The binder covers a mostly helical face of acyl carrier protein, where exposed hydrophobic side chains lie among acidic ones, with a basic patch to one side. The binder is a nanobody (VHH) of 121 residues. All structures and outcomes here are computed predictions, not measurements.

Target sequence: MPETIEERVLKVIAKTQRIPVETVTPQSSFEELGIDSMDSINILFDLESEFEVEIDDEQARHIRYVHEMIAGVTKLLEAKEKASQES

Starting nanobody: QVQLVESGGGLVQAGGSLRLSCTASGYSGTPHIMAWYRQAPGKERELVAAINSGGRTRYADSVKGRFTISRDNTKNTVSLQMDSLKPEDTAVYYCNAVIHGGYGLEREYFWGQGTQVTVSS

Predicted starting complex, target first:
């Protein structure tokens, strides 16, 4: 079965942070995962590469929980798909 | 061996400008991310600006509108144009590069030695 958006986001975070994927959950906070400002930048760039989207700094700077990041990516992908259908 | 070579630091009066430059040598590919960080005395190192290989940029709120990051992928050079400098910008500025070996390969992080920027009132 193809991976869900959630599963792909969790894997990106785990790979970037070099931690086991099972330790990353939607309920995890960035603070409890030890994600500092450099880690956040790397994660955002890696998510952009994984999903072929652009994540705006304003949208991202208030995110503190993994589920918020999942929701943001999902919204961006929905917008991207809608735009491609209208071309 | 990858080395980051920084230049452009110095002393400048408030309101002035400086341009920092950093070249990643010893690497034939294109760094995934190049960035500038800074550390003032008694403070933690903080991001100033970052740029990925595709030209997407990110800035700390404290420097938005005053600093501009750019890169030249053919030379693996990242630059930071710093305008409207304030005494609060005084810090050691560090160049950073993030390098992929390829999809699925481990990332490597490289840092320059740092260059001092001092902004006098």

Numbering is sequential along each chain and follows no antibody scheme. Each candidate is built on the running best and compared with it. That is initially the starting nanobody, which has no reliably modelled position on the target.

## Candidate 1

The R56→N + R58→Q variant is predicted to be a worse binder than the running best. Both substitutions replace a CDR2 arginine with a neutral amide. Losing positive charge could be costly against an acidic protein, but neither design docks reliably enough to show why. The starting design stays.

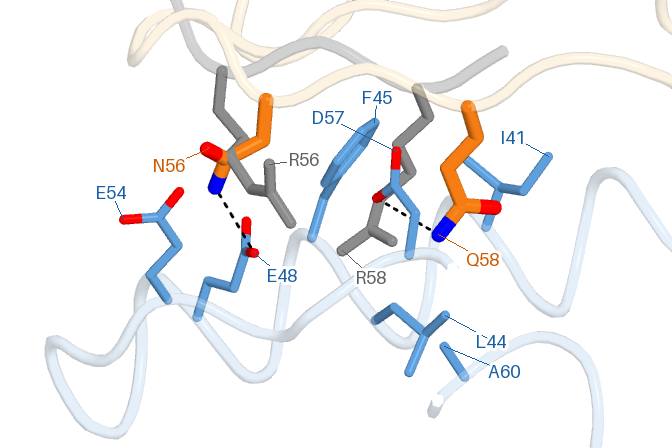
R56→N + R58→Q near target L44, F45, E48 and D57, with old side chains in gray, new ones in orange and target residues in blue. Only one of the repeated predictions is pictured each time, with dashes for its possible hydrogen bonds; the discussion ignores those that don't recur across predictions.

## Candidate 2

The A50→V variant is no different from the running best in predicted binding. The larger CDR2 side chain rests against target F45, a reasonable hydrophobic pairing that brings no evident benefit. It is not kept.

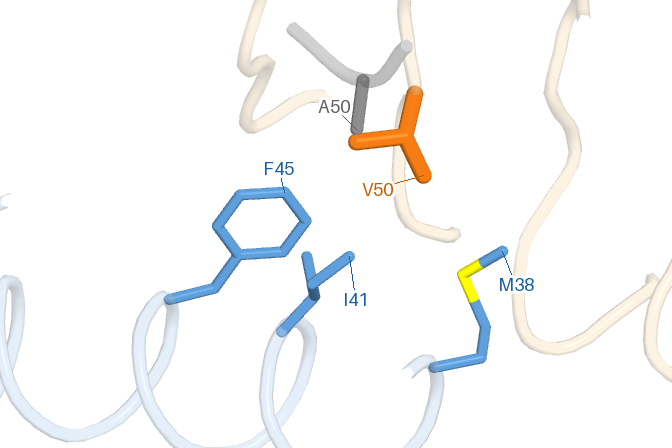
A50→V with target M38, I41 and F45.

## Candidate 3

With R58→K, the nanobody is expected to bind the target about the same. The lysine lies along target L44 and F45, forms a salt bridge with E48 and hydrogen-bonds to the I55 backbone. A long cationic side chain suits this greasy, acid-edged surface, but arginine offers similar chemistry. R58 stays.

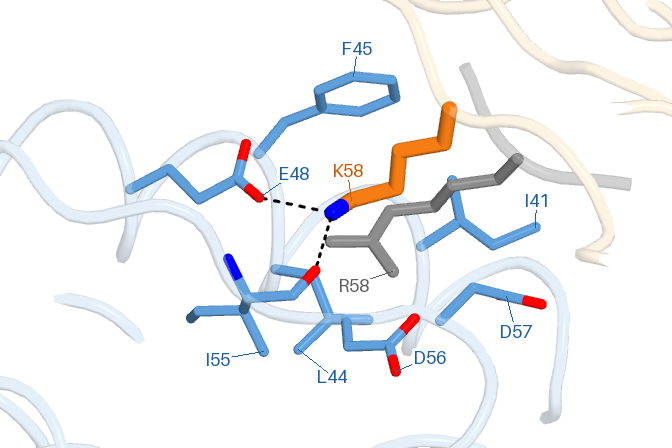
R58→K with target L44, F45, E48 and I55.

## Candidate 4

For H100→E + E106→S, the predicted verdict is an improved binder. The parent offers no dependable CDR3 contacts for comparison. In the variant, E100 has no consistent partner and S106 only grazes target R18, so the contacts do not explain the gain. Both substitutions carry forward.

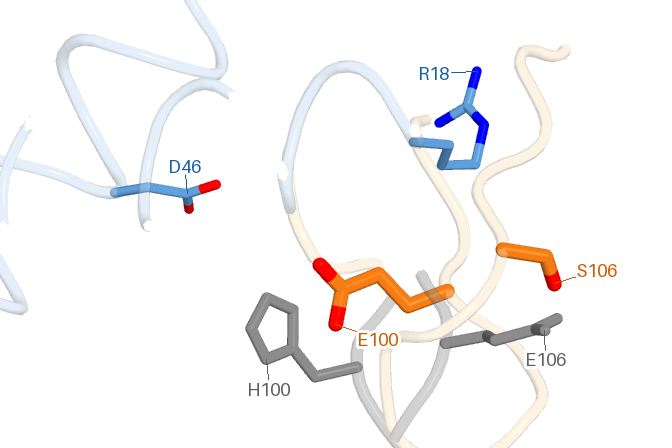
H100→E + E106→S with target R18 and D46.

## Candidate 5

Following R107→G, the modelled complex is more stable. The CDR3 arginine lay against target N42 and paired with D46, whereas the glycine hydrogen-bonds to R18 through its backbone. Binder Y103 and L105 now reach target K15, and L105 also meets V12. Removing a positive charge may let the loop settle beside the basic patch, outweighing the lost salt bridge. This becomes the running best.

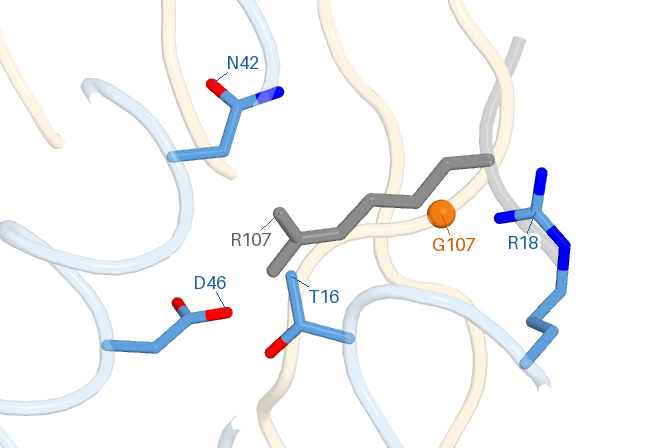
R107→G with target T16, R18, N42 and D46.

## Candidate 6

The predicted affinity of T57→A + R58→W + L105→Y + S106→G comes out behind. In CDR2, A57 merely brushes target D57. Tryptophan covers target I41, F45 and R61 but gives up R58's salt bridges to E48 and D57, although binder R56 picks up D57.

In CDR3, Y105 loses the leucine's packing on target V12, K15 and D46, and G106 loses the serine's hydrogen bonds to D46. Binder H32 and Y109 also shed hydrogen bonds. The losses are too widespread to assign to one substitution, and none is kept.

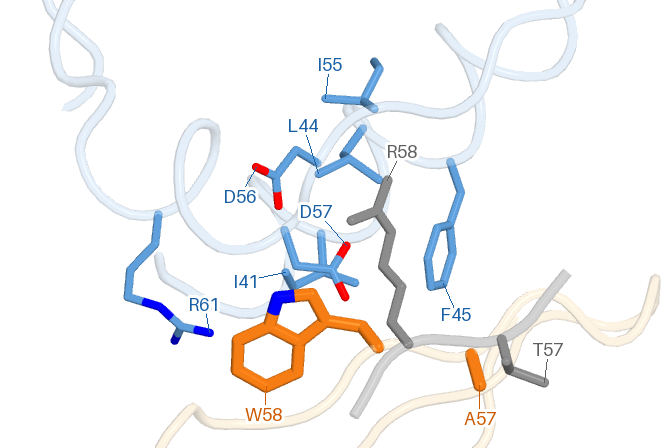
T57→A + R58→W with target I41, F45, D57 and R61.

## Candidate 7

The A50→L + Y109→A variant is predicted to be a far worse binder, and it no longer docks reliably. In the running best, A50 touches target F45, while Y109 lies on M38 and N42 and hydrogen-bonds to D39 and N42. Leucine may crowd F45, and alanine cannot supply the tyrosine's contacts. Either could be responsible, and both are dropped.

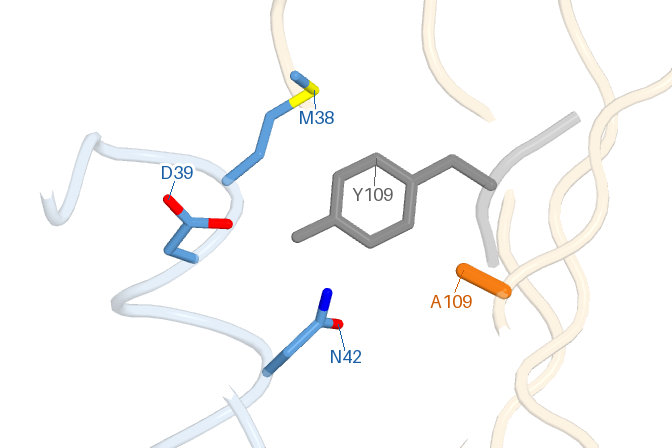
Y109→A with target M38, D39 and N42.

## Candidate 8

The I51→G + R58→G + S106→A + Y109→G variant is a much weaker binder in the prediction, with no settled placement. I51 only skims target F45, but the other substitutions strip out R58's salt bridges, S106's hydroxyl near target D46 and Y109's ring over M38. The added glycines may also loosen the loops. The running best stands.

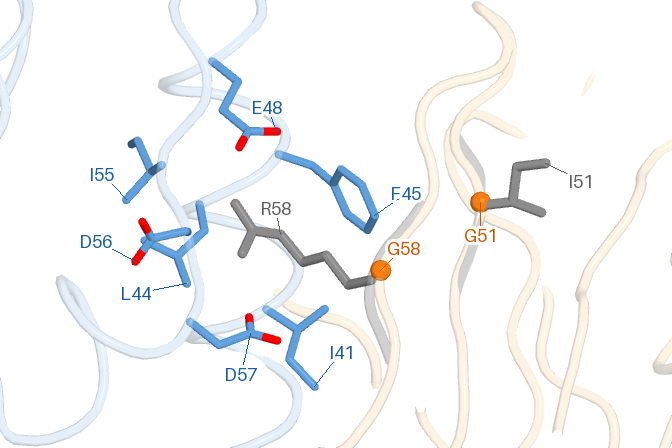
I51→G + R58→G, laid onto the earlier design's pose, with target F45, E48, I55 and D57.

## Candidate 9

With R58→W alone, the nanobody is expected to bind far worse. Arginine lies across target L44 and F45, pairs with E48 and D57 and hydrogen-bonds to the I55 backbone. Tryptophan cannot form those salt bridges, and the variant finds no dependable orientation. This version of the binder appears to rely on the arginine, which stays.

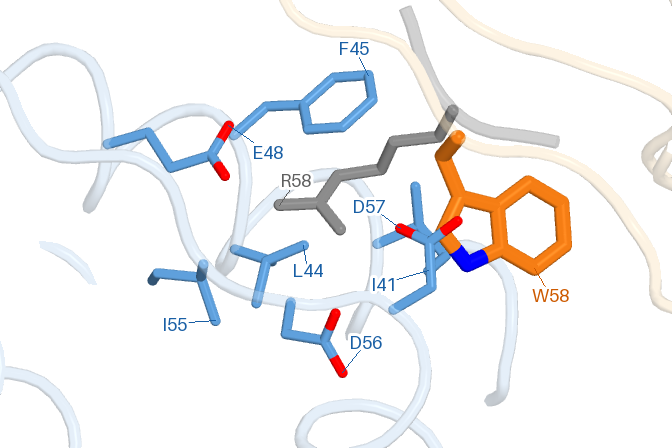
R58→W with target L44, F45, E48, I55 and D57.

## Candidate 10

For R56→L + L105→P, the computed verdict is a severely impaired binder, whose placement is uncertain. Leucine cannot reproduce R56's salt bridge to target E48 or its hydrogen bond to the I55 backbone. Proline removes the leucine that lay on target V12 and K15, and it constrains the CDR3 backbone. Both ends of the interface may suffer, and neither substitution is kept.

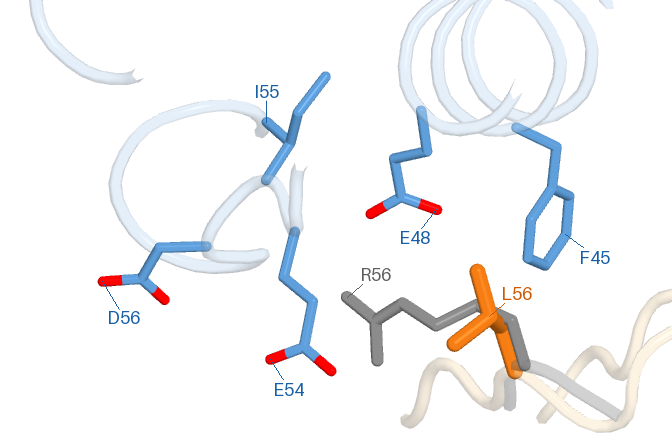
R56→L with target F45, E48 and I55.

## Candidate 11

Following I51→L + L105→T + G107→N + E108→Q, the modelled complex is less stable. Position 51 still skims target F45, but T105 loses the leucine's packing and Q108 loses a faint contact with target R18. N107 bonds to target D39, replacing the glycine's bond to R18.

The nanobody shifts. Its H32 switches from target D46 to N42, and its E100 gains a salt bridge to R18. Binder D61 leaves target R61 and approaches the like-charged D56, which plausibly adds to the cost. The set is dropped.

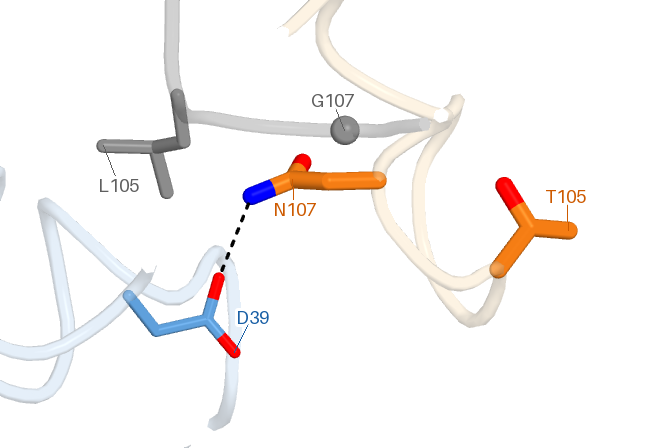
L105→T + G107→N with target D39, the old binder laid onto the new pose.

## Candidate 12

The predicted affinity of G107→Y comes out about even. Tyrosine keeps the backbone bond to target R18, lies against K15, T16 and D46, and hydrogen-bonds to D46. Binder E100 and G104 also engage target K15. However, binder Y103 leaves K15, L105 leaves V12 and R56 loses its bond to I55. The gains and losses appear to cancel, and G107 stays.

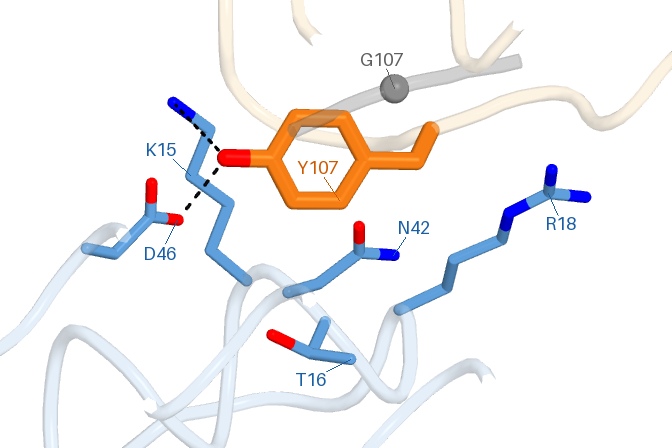
G107→Y with target K15, T16, R18, N42 and D46.

## Candidate 13

The R58→W + G102→R + G107→Y + Y109→Q variant is predicted to be a far better binder. The nanobody shifts, and W58 trades the arginine's salt bridges for packing on target I41, F45 and D57. Y107 lies on target K15, T16 and N42, with bonds to R18 and D46.

R102, like the glycine before it, has no lasting partner. Q109 gives up the tyrosine's hydrogen bonds and only brushes target M38. Binder I33 now reaches M38, L47 reaches S37 and H32 bonds to N42, while A50, Y103 and L105 lose packing.

Alone, R58→W is strongly unfavorable in the predictions and G107→Y is neutral, so context matters. The smaller residue at 109 may permit a shift that suits both rings, but no variant isolates this. All four substitutions carry forward.

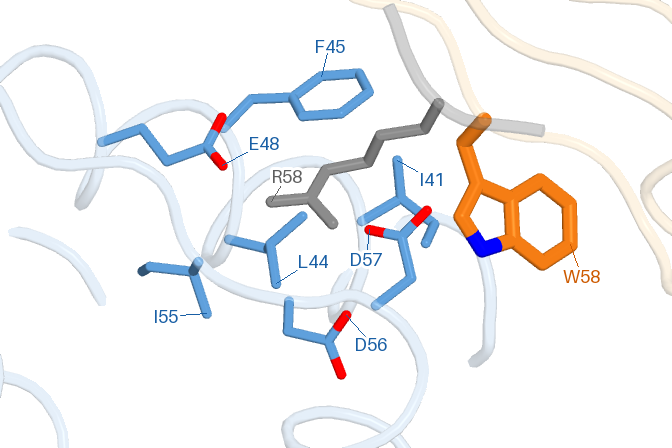
R58→W with target I41, L44, F45, E48 and D57.

## Candidate 14

The H32→R + S106→W variant is computed to be a much weaker binder. In CDR1, R32 swaps the histidine's hydrogen bonds to target N42 and D46 for a salt bridge to D46. W106 extends the serine's contact with target R18 to I19 and P20. Meanwhile, binder I33 and V98 lose target M38, and L47 loses S37. The bulkier side chains may lever the nanobody off that patch. Both are dropped.

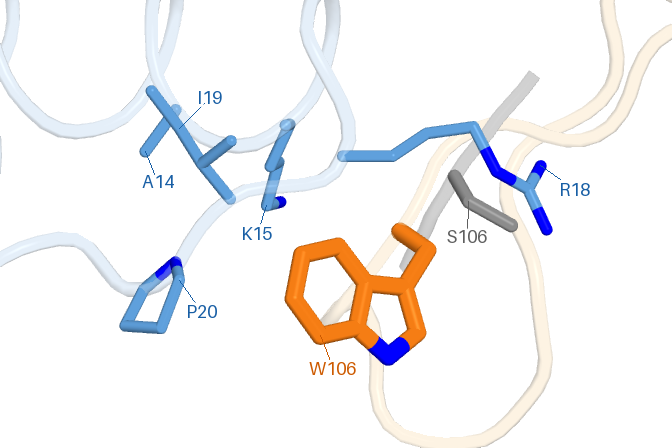
S106→W with target K15, R18, I19 and P20.

## Candidate 15

With I51→W + N52→S + V98→F + Y107→M, the nanobody is expected to bind far worse, and its docking becomes unreliable. Large rings replace I51, at the edge of target F45, and V98, which sits on M38. Serine shortens N52 where it meets F45, and methionine lacks Y107's hydroxyl for target D46. Crowding and lost contacts are both plausible causes. The running best stands.

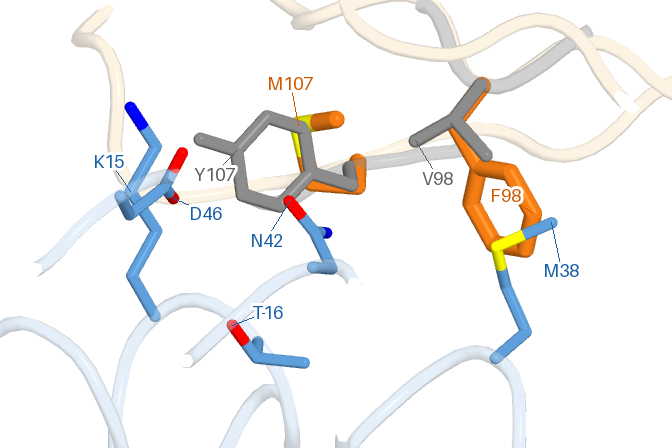
V98→F + Y107→M, laid onto the earlier design's pose, with target K15, M38, N42 and D46.

## Candidate 16

For A50→E + T57→K + G104→F + Q109→D, the predicted verdict is a greatly impaired binder with no clear placement. Charges replace residues that lightly touch hydrophobic ones: binder A50 by target I41, T57 by F45 and Q109 by M38. Phenylalanine may also distort the backbone at G104, which bonds to target K15. The effects cannot be separated, and nothing is kept.

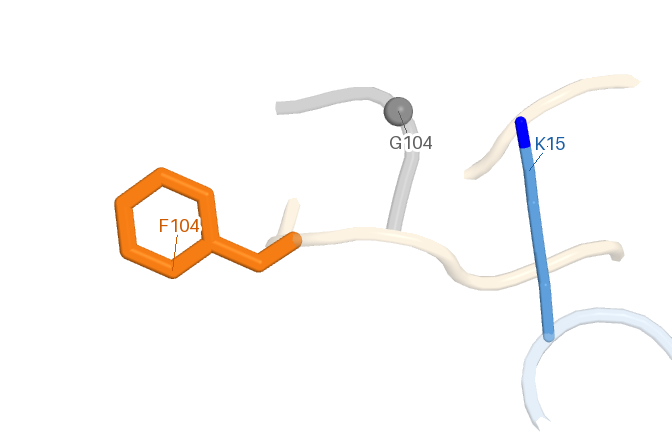
G104→F, laid onto the earlier design's pose, with target K15.

## Candidate 17

Following N96→I + E108→D, the modelled complex is more stable. At the base of CDR3, I96 gives up the asparagine's slight contact with target M38. D108 forms a salt bridge with target R18, where the longer glutamate had no regular partner. That bridge is a plausible source of the gain, though isoleucine could contribute indirectly. Both are kept.

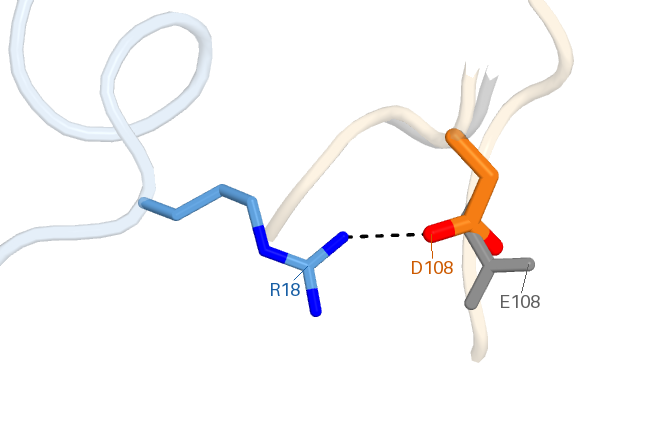
E108→D with target R18.

## The resulting design

Candidate 17 is the overall best, predicted to bind far better than the start and to form a well-defined interface. Relative to the start, it carries R58→W + N96→I + H100→E + G102→R + E106→S + R107→Y + E108→D + Y109→Q.

Final sequence: QVQLVESGGGLVQAGGSLRLSCTASGYSGTPHIMAWYRQAPGKERELVAAINSGGRTWYADSVKGRFTISRDNTKNTVSLQMDSLKPEDTAVYYCIAVIEGRYGLSYDQFWGQGTQVTVSS

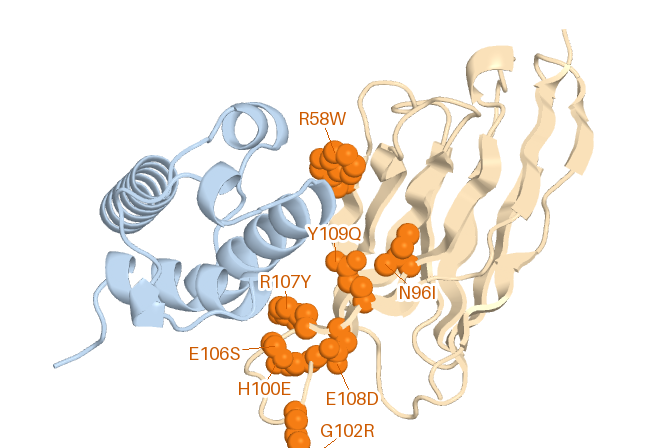
The final complex, with the target in pale blue, the binder in pale orange and side chains that differ from the start as orange spheres.

## What the target wants

The predictions favor hydrophobic cover over target M38, I41 and F45. Binder I33, V98 and framework Y37 and L47 surround M38, while I33, N52, R56 and W58 meet F45. Tryptophan at 58 is favored only in combination with the CDR3 substitutions of candidate 13; without them, arginine does better.

Around that center, the predictions favor complementary polar groups. Binder R56 pairs with target E48 and D57, and framework D61 with target R61. Binder H32 hydrogen-bonds to target N42 and D46, and Y107 to D46. The basic patch suits acids, with binder E100 on target K15 and D108 on R18, supported by backbone bonds from positions 104 and 107.

The predictions argue against arginine at 107 and against removing R56. They also disfavor combinations that add bulk at 32, 98, 104 or 106, or put charge beside the hydrophobic center, although these warnings come from grouped substitutions. An extra local contact is not enough: several candidates gain one while losing packing elsewhere, and their predicted binding does not improve.